User: An asparagine in a loop of Laceyella cysteine dioxygenase sits against several residues of the nanobody I'm starting from.

The enzyme is the target: MNMIECIAMSLRNRPNLDFTALKQAIEQAECTLERISAHIPAPAPPLHYGRNVIYRSKSVEAIVIHLPGYTETPIHDHGDSICCLYVVSGSVVNRIYATPSDTAPEREQRKQAGEFLYCDYGQIHSLYNPGPQRLITFHLYTPPLRNATFYPPFAKQVLQPPQASSTPVKQIKLTRSASHKQKTHPKGGK

The nanobody is the binder: EVQLVESGGGVVQPGGSLRLSCAASGFTFSDHSMSWVRQAPGKGPEWVSSINGTRSKILYADSVKGRFTISRDNSKNTLYLQMNSLRPEDTALYYCAKENLEHFALDYSSQGTLVTVSS

Computed backbone of the complex, before any changes:
């Protein structure tokens, strides 16, 4: 049984999935670098990293991420979803922000290959590869990722003016910008 | 093609009000989170507010909380920002933005609408 089939069977028809169920599904799938290798995406514009959705059902979504050395994802949340992340290869820094307006993370979590990260509802974060080797991570979301929000100062994509071409998407830039340094307050409520 | 077109900006005195609109087309509007982002002269972009497709989750930057109200009309594919008690520091070019999960980013409108708060 391939890794995707294991995930699908482990989580099939299960309401109210939690971190324990997601972690167990990843463990039972034996998510090794060898088994995931065909799913590892190359970094592709407009992203500076690779992102490949390899499975989606009504209840779960599985994603493989490839961060080149020293690359960082946009600051974002996960909308209505929780996430269990497994480090397949390399090391990751999870940068957690108290509010979307913060320029510096309030907390960092560091993990290496074989370890898990958990992102609960409402967490605002980015993932950073602190080293020169590529970072490969495997993510399970429940429900499938939807209604996520993305926050400056990540690189913006600019849509064409109303009279312009049909599908313009501008490059997302993720850099060592000083734009993260603005002092901010705790995130407001809903 | 995805298009976002803002309107409703203008010049207003401190304490005044404006309502911004963003007409959306080229995608299933109700399936996507929408945001307002502003950029003051000489500054980087600043997130203002976000609302999810079902309107069940609404967020505001601390600097606008209690003064601004984000809303959406999914039947008209329109995002709104009601801005009350405006201050000079609210002067900025205001963009609406659509989440794009394929690119894991915000897709901004290209033009924005200018809000100037001055006496």
């Amino acid at each position: 049984m391939n890794m995707i089939e294991c995930i699908a069977m482990s989580l099939r028809n299960r309401p109210n999935l939690d971190f324990t169920a997601l972690k167990q599904a990843i463990e039972q799938a034996e998510c090794t670098l060898e088994r995931i290798s065909a799913h590892i995406p190359a970094p592709a514009p407009p992203l500076h990293y690779g992102r490949n959705v390899i499975y989606r059902s009504k209840s779960v979504e599985a994603i493989v991420i490839h961060l080149p050395g020293y690359t960082e994802t946009p600051i974002h949340d996960h909308g209505d979803s929780i996430c269990c992340l497994y480090v397949v290869s390399g090391s990751v820094v999870n940068r957690i922000y108290a509010t979307p307006s913060d320029t510096a993370p309030e907390r960092e979590q560091r993990k290496q290959a074989g370890e898990f990260l958990y992102c609960d509802y409402g967490q605002i974060h980015s993932l950073y590869n602190p080293g020169p080797q590529r970072l490969i991570t495997f993510h399970l979301y429940t429900p499938p990722l939807r209604n996520a929000t993305f926050y400056p100062p990540f690189a913006k994509q600019v849509l064409q003016p109303p009279q312009a071409s049909s599908t313009p998407v501008k490059q997302i830039k993720l850099t060592r910008s000083a734009s993260h340094k603005q002092k901010t307050h705790p995130k407001g409520g809903k | 093609e995805v298009q976002l077109v803002e309107s409703g900006g203008g010049v207003v005195q401190p304490g005044g009000s404006l309502r911004l609109s963003c007409a959306a087309s080229g995608f299933t509007f109700s399936d996507h989170s929408m945001s307002w982002v502003r950029q003051a002269p000489g500054k980087g972009p600043e997130w203002v507010s976000s609302i999810n497709g079902t309107r069940s989750k609404i967020l505001y930057a601390d600097s606008v909380k209690g003064r601004f109200t984000i809303s959406r009309d999914n039947s008209k594919n329109t995002l709104y920002l009601q801005m009350n008690s405006l201050r000079p520091e609210d002067t900025a070019l205001y963009y609406c933005a659509k989440e794009n999960l394929e690119h894991f980013a915000l897709d901004y409108s290209s033009q924005g609408t200018l809000v100037t708060v001055s006496s």

With each chain numbered sequentially, not by an antibody scheme, how do they meet?

Expert: That asparagine is target N147, contacted by binder S33, N52 and G53. Binder D31 forms a salt bridge with target R146, while binder E99, L101, F104 and L106 gather around target F150. All structures and binding effects here are computed, not measured.

User: Does the S33I/F104D mutant lose or gain affinity relative to the start?

Expert: It is predicted to lose a great deal. Binder S33 hydrogen-bonds to the target's N147 backbone, and binder F104 rests against target R51, P74, H76 and F150. The mutant has no reliable modelled placement. Losing the hydroxyl or trading the ring for a charge could each be responsible.

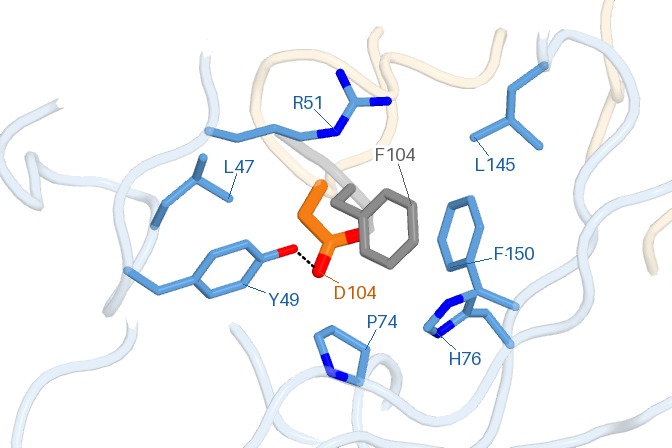
Binder edit F104D near target R51, P74, H76 and F150, with the old side chain gray, the new one orange and target residues blue. In every panel, a dashed line is a polar contact in that particular model; only those that persist from model to model count as bonds in the text.

User: Is H103Y likely to harm binding?

Expert: No, it is predicted to be neutral, so the start remains the best design so far. Binder H103 touches target P46 and hydrogen-bonds to Q157. Tyrosine keeps only the P46 contact as the binder shifts, suggesting that the hydrogen bond is dispensable here.

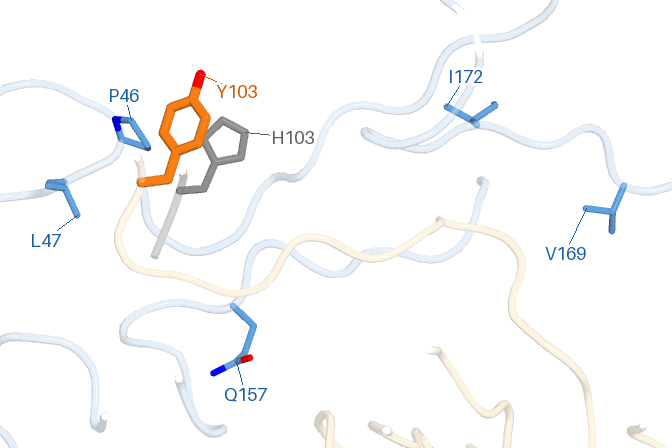
Binder edit H103Y near target P46, L47 and Q157.

User: What's the binding outcome of K57R/I58D?

Expert: A predicted improvement, and both edits carry forward. Binder K57 only grazes target D77 and G79, whereas R57 forms a salt bridge with D77, perhaps because arginine's broad charged tip meets the carboxylate more easily. Neither residue at 58 makes a lasting contact. The binder moves, losing its D31 bridge to target R146 and its W47 contact with target P152.

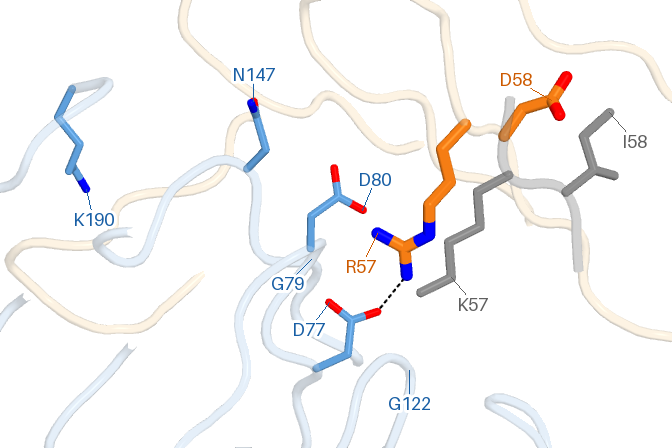
Binder edits K57R/I58D with target D77, G79, D80 and G122.

User: Does S33T/D107E gain or lose affinity against the best design so far?

Expert: It gains predicted affinity, and both edits are kept. Binder S33 engages only target N147, while T33 hydrogen-bonds to the N147 and A148 backbones and to T149. It also packs against T149, plausibly helped by its extra methyl group. Binder 107 stays peripheral with either acid. In the shifted pose, binder D31 pairs backbones with target N147. The contacts point toward T33, but the edits aren't separated.

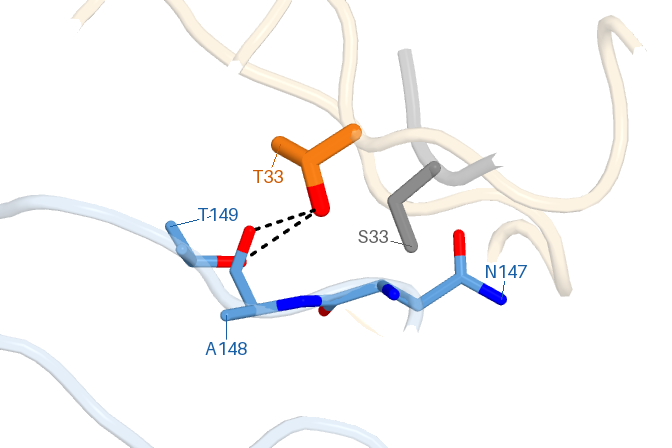
Binder edit S33T beside target N147, A148 and T149.

User: Is D31K/H103T likely to be harmful?

Expert: Yes, it is predicted to be very harmful. Beforehand, binder D31 has its backbone bond to target N147, and binder H103 leans on target P46. Afterward, no dependable pose emerges. Lysine may be unwelcome near the target's positive R146, though T103 could also contribute.

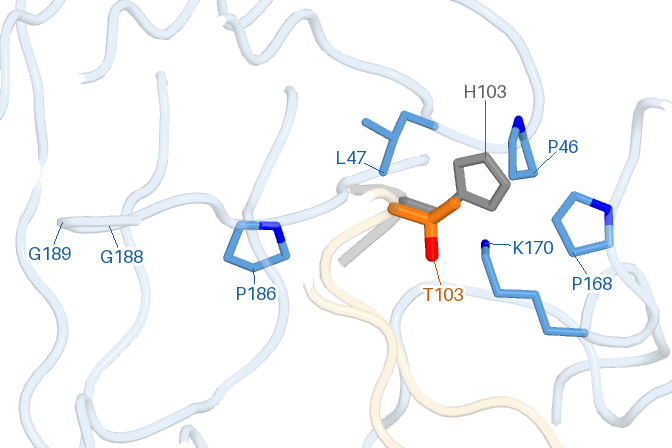
Binder edit H103T near target P46 and L47.

User: What does E102W/L106I do to binding?

Expert: A large reduction is predicted. Binder L106 nestles among target F150, F154 and L159 and pairs backbones with V158 and Q160. I106 keeps the phenylalanines but pairs with target I172 instead. Binder 102 makes only glancing contacts either way, and binder D31 and G53 lose their bonds to target N147. Isoleucine's branching near the backbone or tryptophan's bulk might drive the rearrangement.

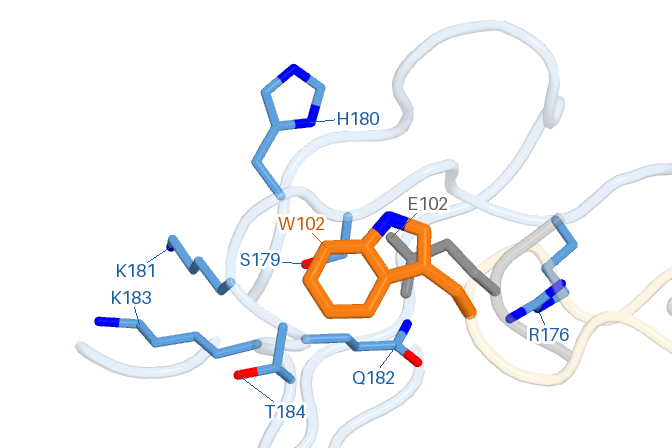
Binder edit E102W near target S179, H180 and K181.

User: Does affinity rise or fall with D31K/H32Y?

Expert: It falls steeply in the prediction. Binder D31 and H32 both hold target N147 through their backbones, while K31 and Y32 merely brush it. Binder E99 picks up a bond to N147 in the altered pose, but binder T33 loses its bond to target A148. Either edit could be unsettling this loop contact.

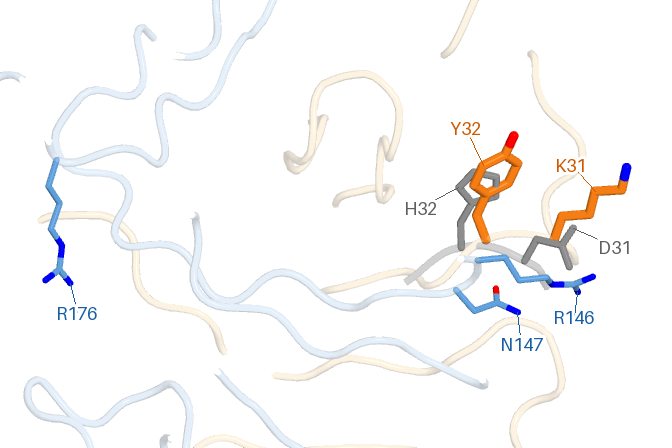
Binder edits D31K/H32Y near target R146 and N147.

User: Would L101P/E107D be expected to hurt binding?

Expert: Yes, severe harm is expected. Binder L101 lies against target L145 and A148, with a backbone hydrogen bond to R51. The mutant cannot be placed with confidence. Proline restricts the backbone and lacks an amide hydrogen, so it may distort the binding loop, but the return to D107 cannot be excluded as a cause.

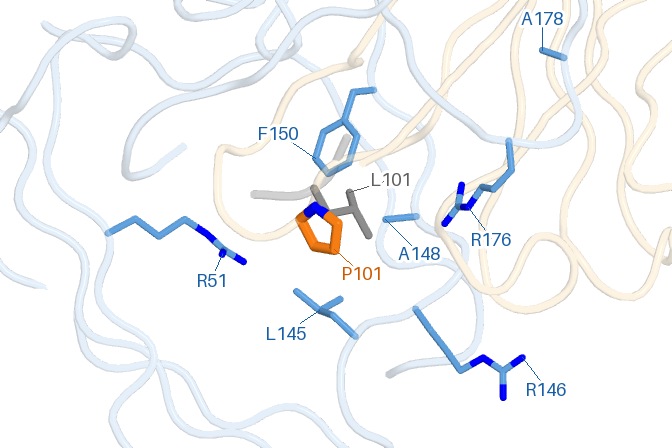
Binder edit L101P near target R51, L145, A148 and F150.

User: What's the outcome of D58I?

Expert: An improvement in predicted binding, so the best design so far now has its starting isoleucine back. Neither side chain steadily touches the target, so direct contacts don't explain the gain. Elsewhere, binder R57 adds a hydrogen bond to the target's G122 backbone, and binder L101 reaches target F150. I58 may help position its neighbor, and the result suggests that R57 supplies the benefit in K57R/I58D.

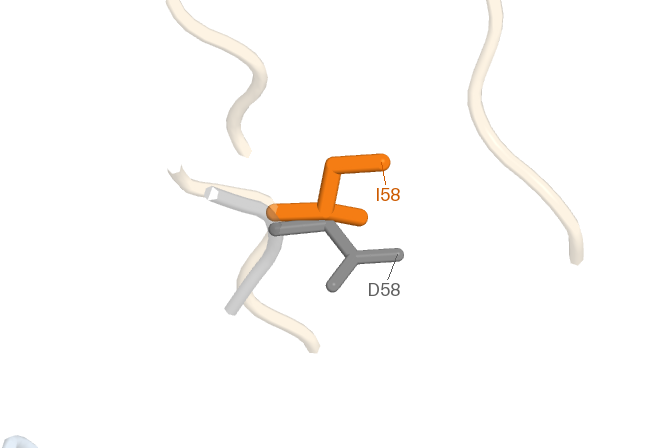
Binder edit D58I, with no target residue close enough to draw.

User: Does D31K alone lose or gain affinity?

Expert: It loses heavily, as modelled. Binder D31 lies against target R146 and shares a backbone bond with N147, while K31 has no lasting contact. The pose changes, and binder S30 and H32 also release N147. Repulsion from R146 is a reasonable inference, and it could contribute in both double mutants containing K31.

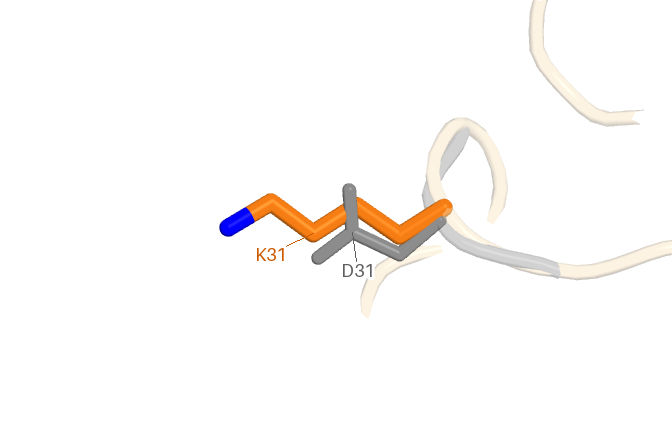
Binder edit D31K, with the old binder overlaid on the new pose and no target residue close enough to draw.

User: Is E102L likely to be harmful?

Expert: No, predicted binding is about the same, and E102 stays. The glutamate skims target L47 and R51, and leucine skims only R51. The binder shifts and trades some packing elsewhere, but the charge at this marginal position seems to matter little.

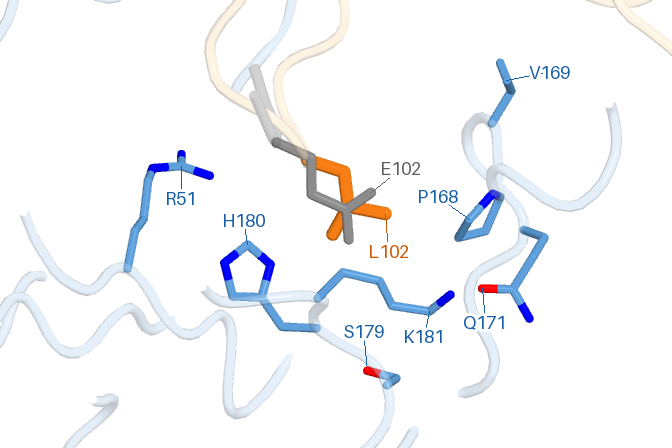
Binder edit E102L near target R51, P168 and V169.

User: How does binding fare with T33G/F104L?

Expert: It drops sharply in the prediction. Glycine gives up binder T33's hydrogen bonds to target N147, A148 and T149. Binder F104 spans target Y49, T73, P74, H76 and F150, and the smaller leucine no longer reaches T73 or H76. Both edits remove contacts, so neither takes the blame alone.

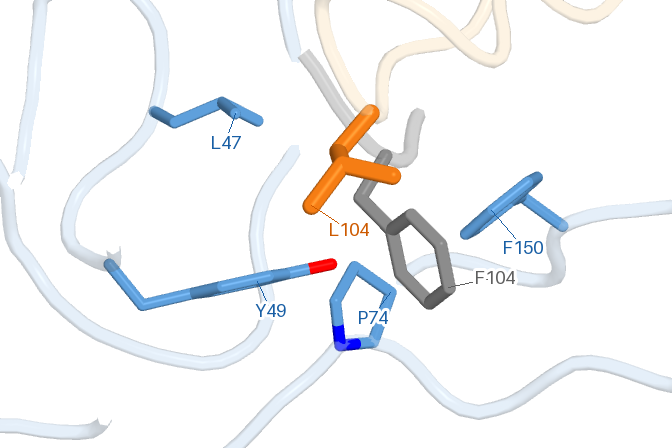
Binder edit F104L near target Y49, P74 and F150, with the old binder overlaid on the new pose.

User: Does N52T/L106F gain or lose affinity?

Expert: It loses much of its predicted affinity. Binder 52 only brushes target N147 and T149 with either side chain. Binder F106 keeps target F150 and L159 and adds P152, but lacks leucine's F154 contact and its backbone bonds to V158 and Q160. Those bonds also vanish in the I106 mutant, hinting that leucine's shape matters, though both mutants carry another edit.

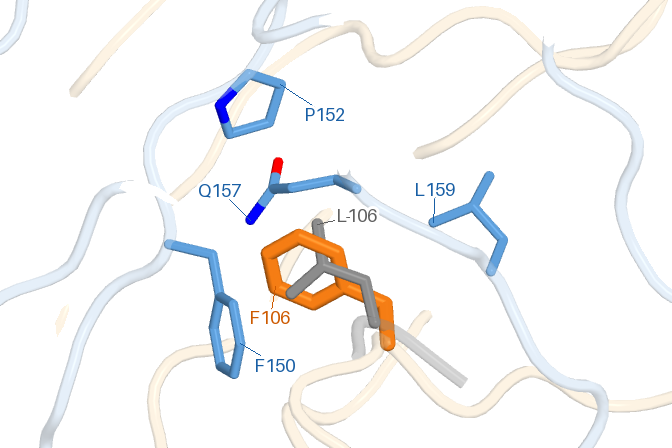
Binder edit L106F near target F150, P152 and L159, with the old binder overlaid on the new pose.

User: Is H103Y likely to harm the best design so far, as it now stands?

Expert: Yes, the predicted harm is large. Binder H103 now only grazes target L47, whereas tyrosine settles against P46. The pose moves, separating binder S30 from target N147, binder W47 from target F154, and binder F104 from target Y49. Since the same edit is neutral in the starting design, the cost of the larger ring probably depends on how the binder is already seated.

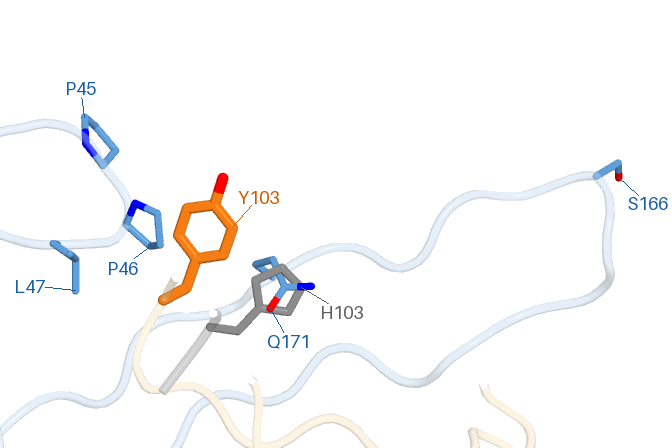
Binder edit H103Y near target P45, P46 and L47.

User: What's the binding outcome of T33I/R57N?

Expert: A large predicted reduction. Binder I33 touches target N147, A148 and T149, but has no hydroxyl to make threonine's hydrogen bonds. Binder N57 bonds to target Y151 in place of arginine's links to D77 and G122. Binder S30, D31 and H32 also lose their bonds to N147. Either edit could account for the drop.

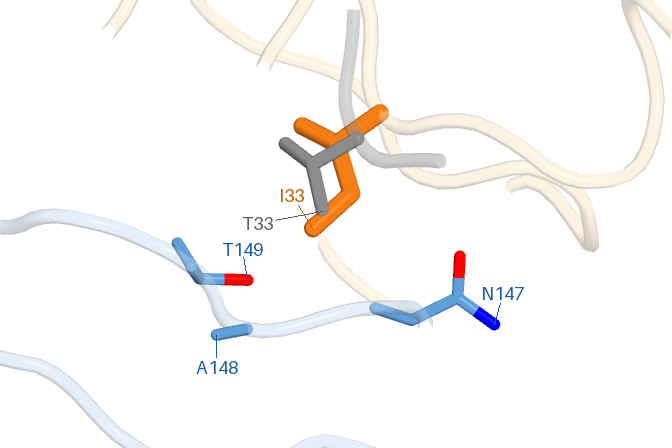
Binder edit T33I beside target N147, A148 and T149.

User: Does G53E lose or gain affinity?

Expert: A large loss is predicted. Binder G53 bonds to target N147 through its backbone. Glutamate also bonds to N147 and adds a salt bridge with R146, but approaches the target's negative D80. Binder S30 and D31 lose their hold on N147, suggesting that the new side chain displaces more than it supplies.

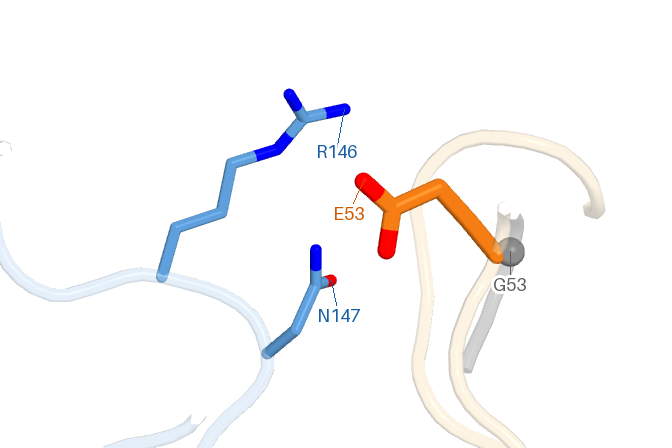
Binder edit G53E near target R146 and N147, with the old binder overlaid on the new pose.

User: Is G53D likely to be harmful?

Expert: Yes, predicted binding is weaker, though less so than with glutamate. Binder D53 likewise replaces glycine's backbone bond with a salt bridge to target R146 and a hydrogen bond to N147, and binder S30 and D31 again let go of N147. The shorter acid shows no close approach to target D80, which may explain the smaller penalty.

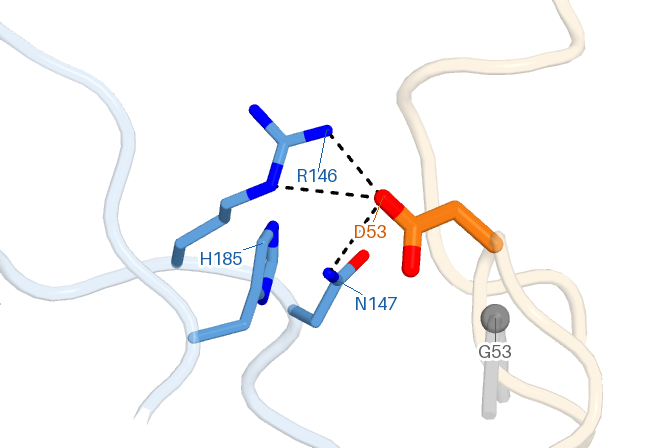
Binder edit G53D near target R146 and N147.

User: Which design comes out best overall?

Expert: The one carrying S33T/K57R/D107E. It is predicted to bind far better than the start, with moderate confidence in its modelled interface.

Its sequence is: EVQLVESGGGVVQPGGSLRLSCAASGFTFSDHTMSWVRQAPGKGPEWVSSINGTRSRILYADSVKGRFTISRDNSKNTLYLQMNSLRPEDTALYYCAKENLEHFALEYSSQGTLVTVSS

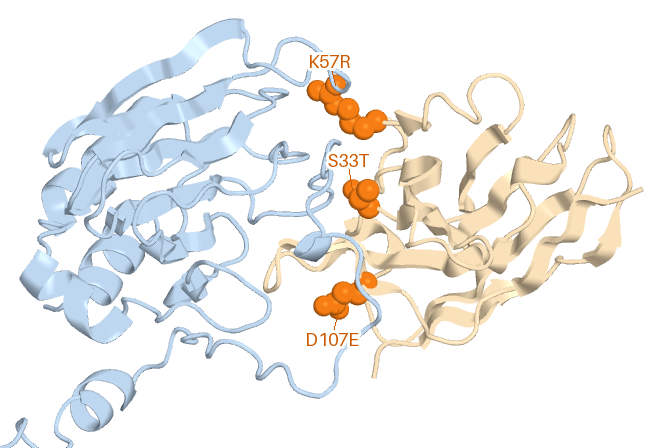
The whole final complex, with the target pale blue, the binder pale orange and the S33T/K57R/D107E side chains as orange spheres.

User: What does this target want from a binder?

Expert: The predictions favor a close polar fit around target R146 to T149. That means backbone hydrogen bonds from binder 30 to 32, aspartate at 31, threonine's small hydroxyl-bearing side chain at 33, and glycine at 53. They also favor arginine at binder 57 to meet target D77 and G122, with isoleucine rather than aspartate beside it.

Around target F150 they favor hydrophobic binder residues: leucine at 101, an aromatic ring at 104, and leucine at 106, whose backbone pairs with target V158 and Q160. Those preferences, like the one at 33, rest on contacts and paired edits.

They disfavor lysine at binder 31, tyrosine at 103 in the best design, and acids at 53, where a new salt bridge comes at the expense of the backbone bonds to target N147.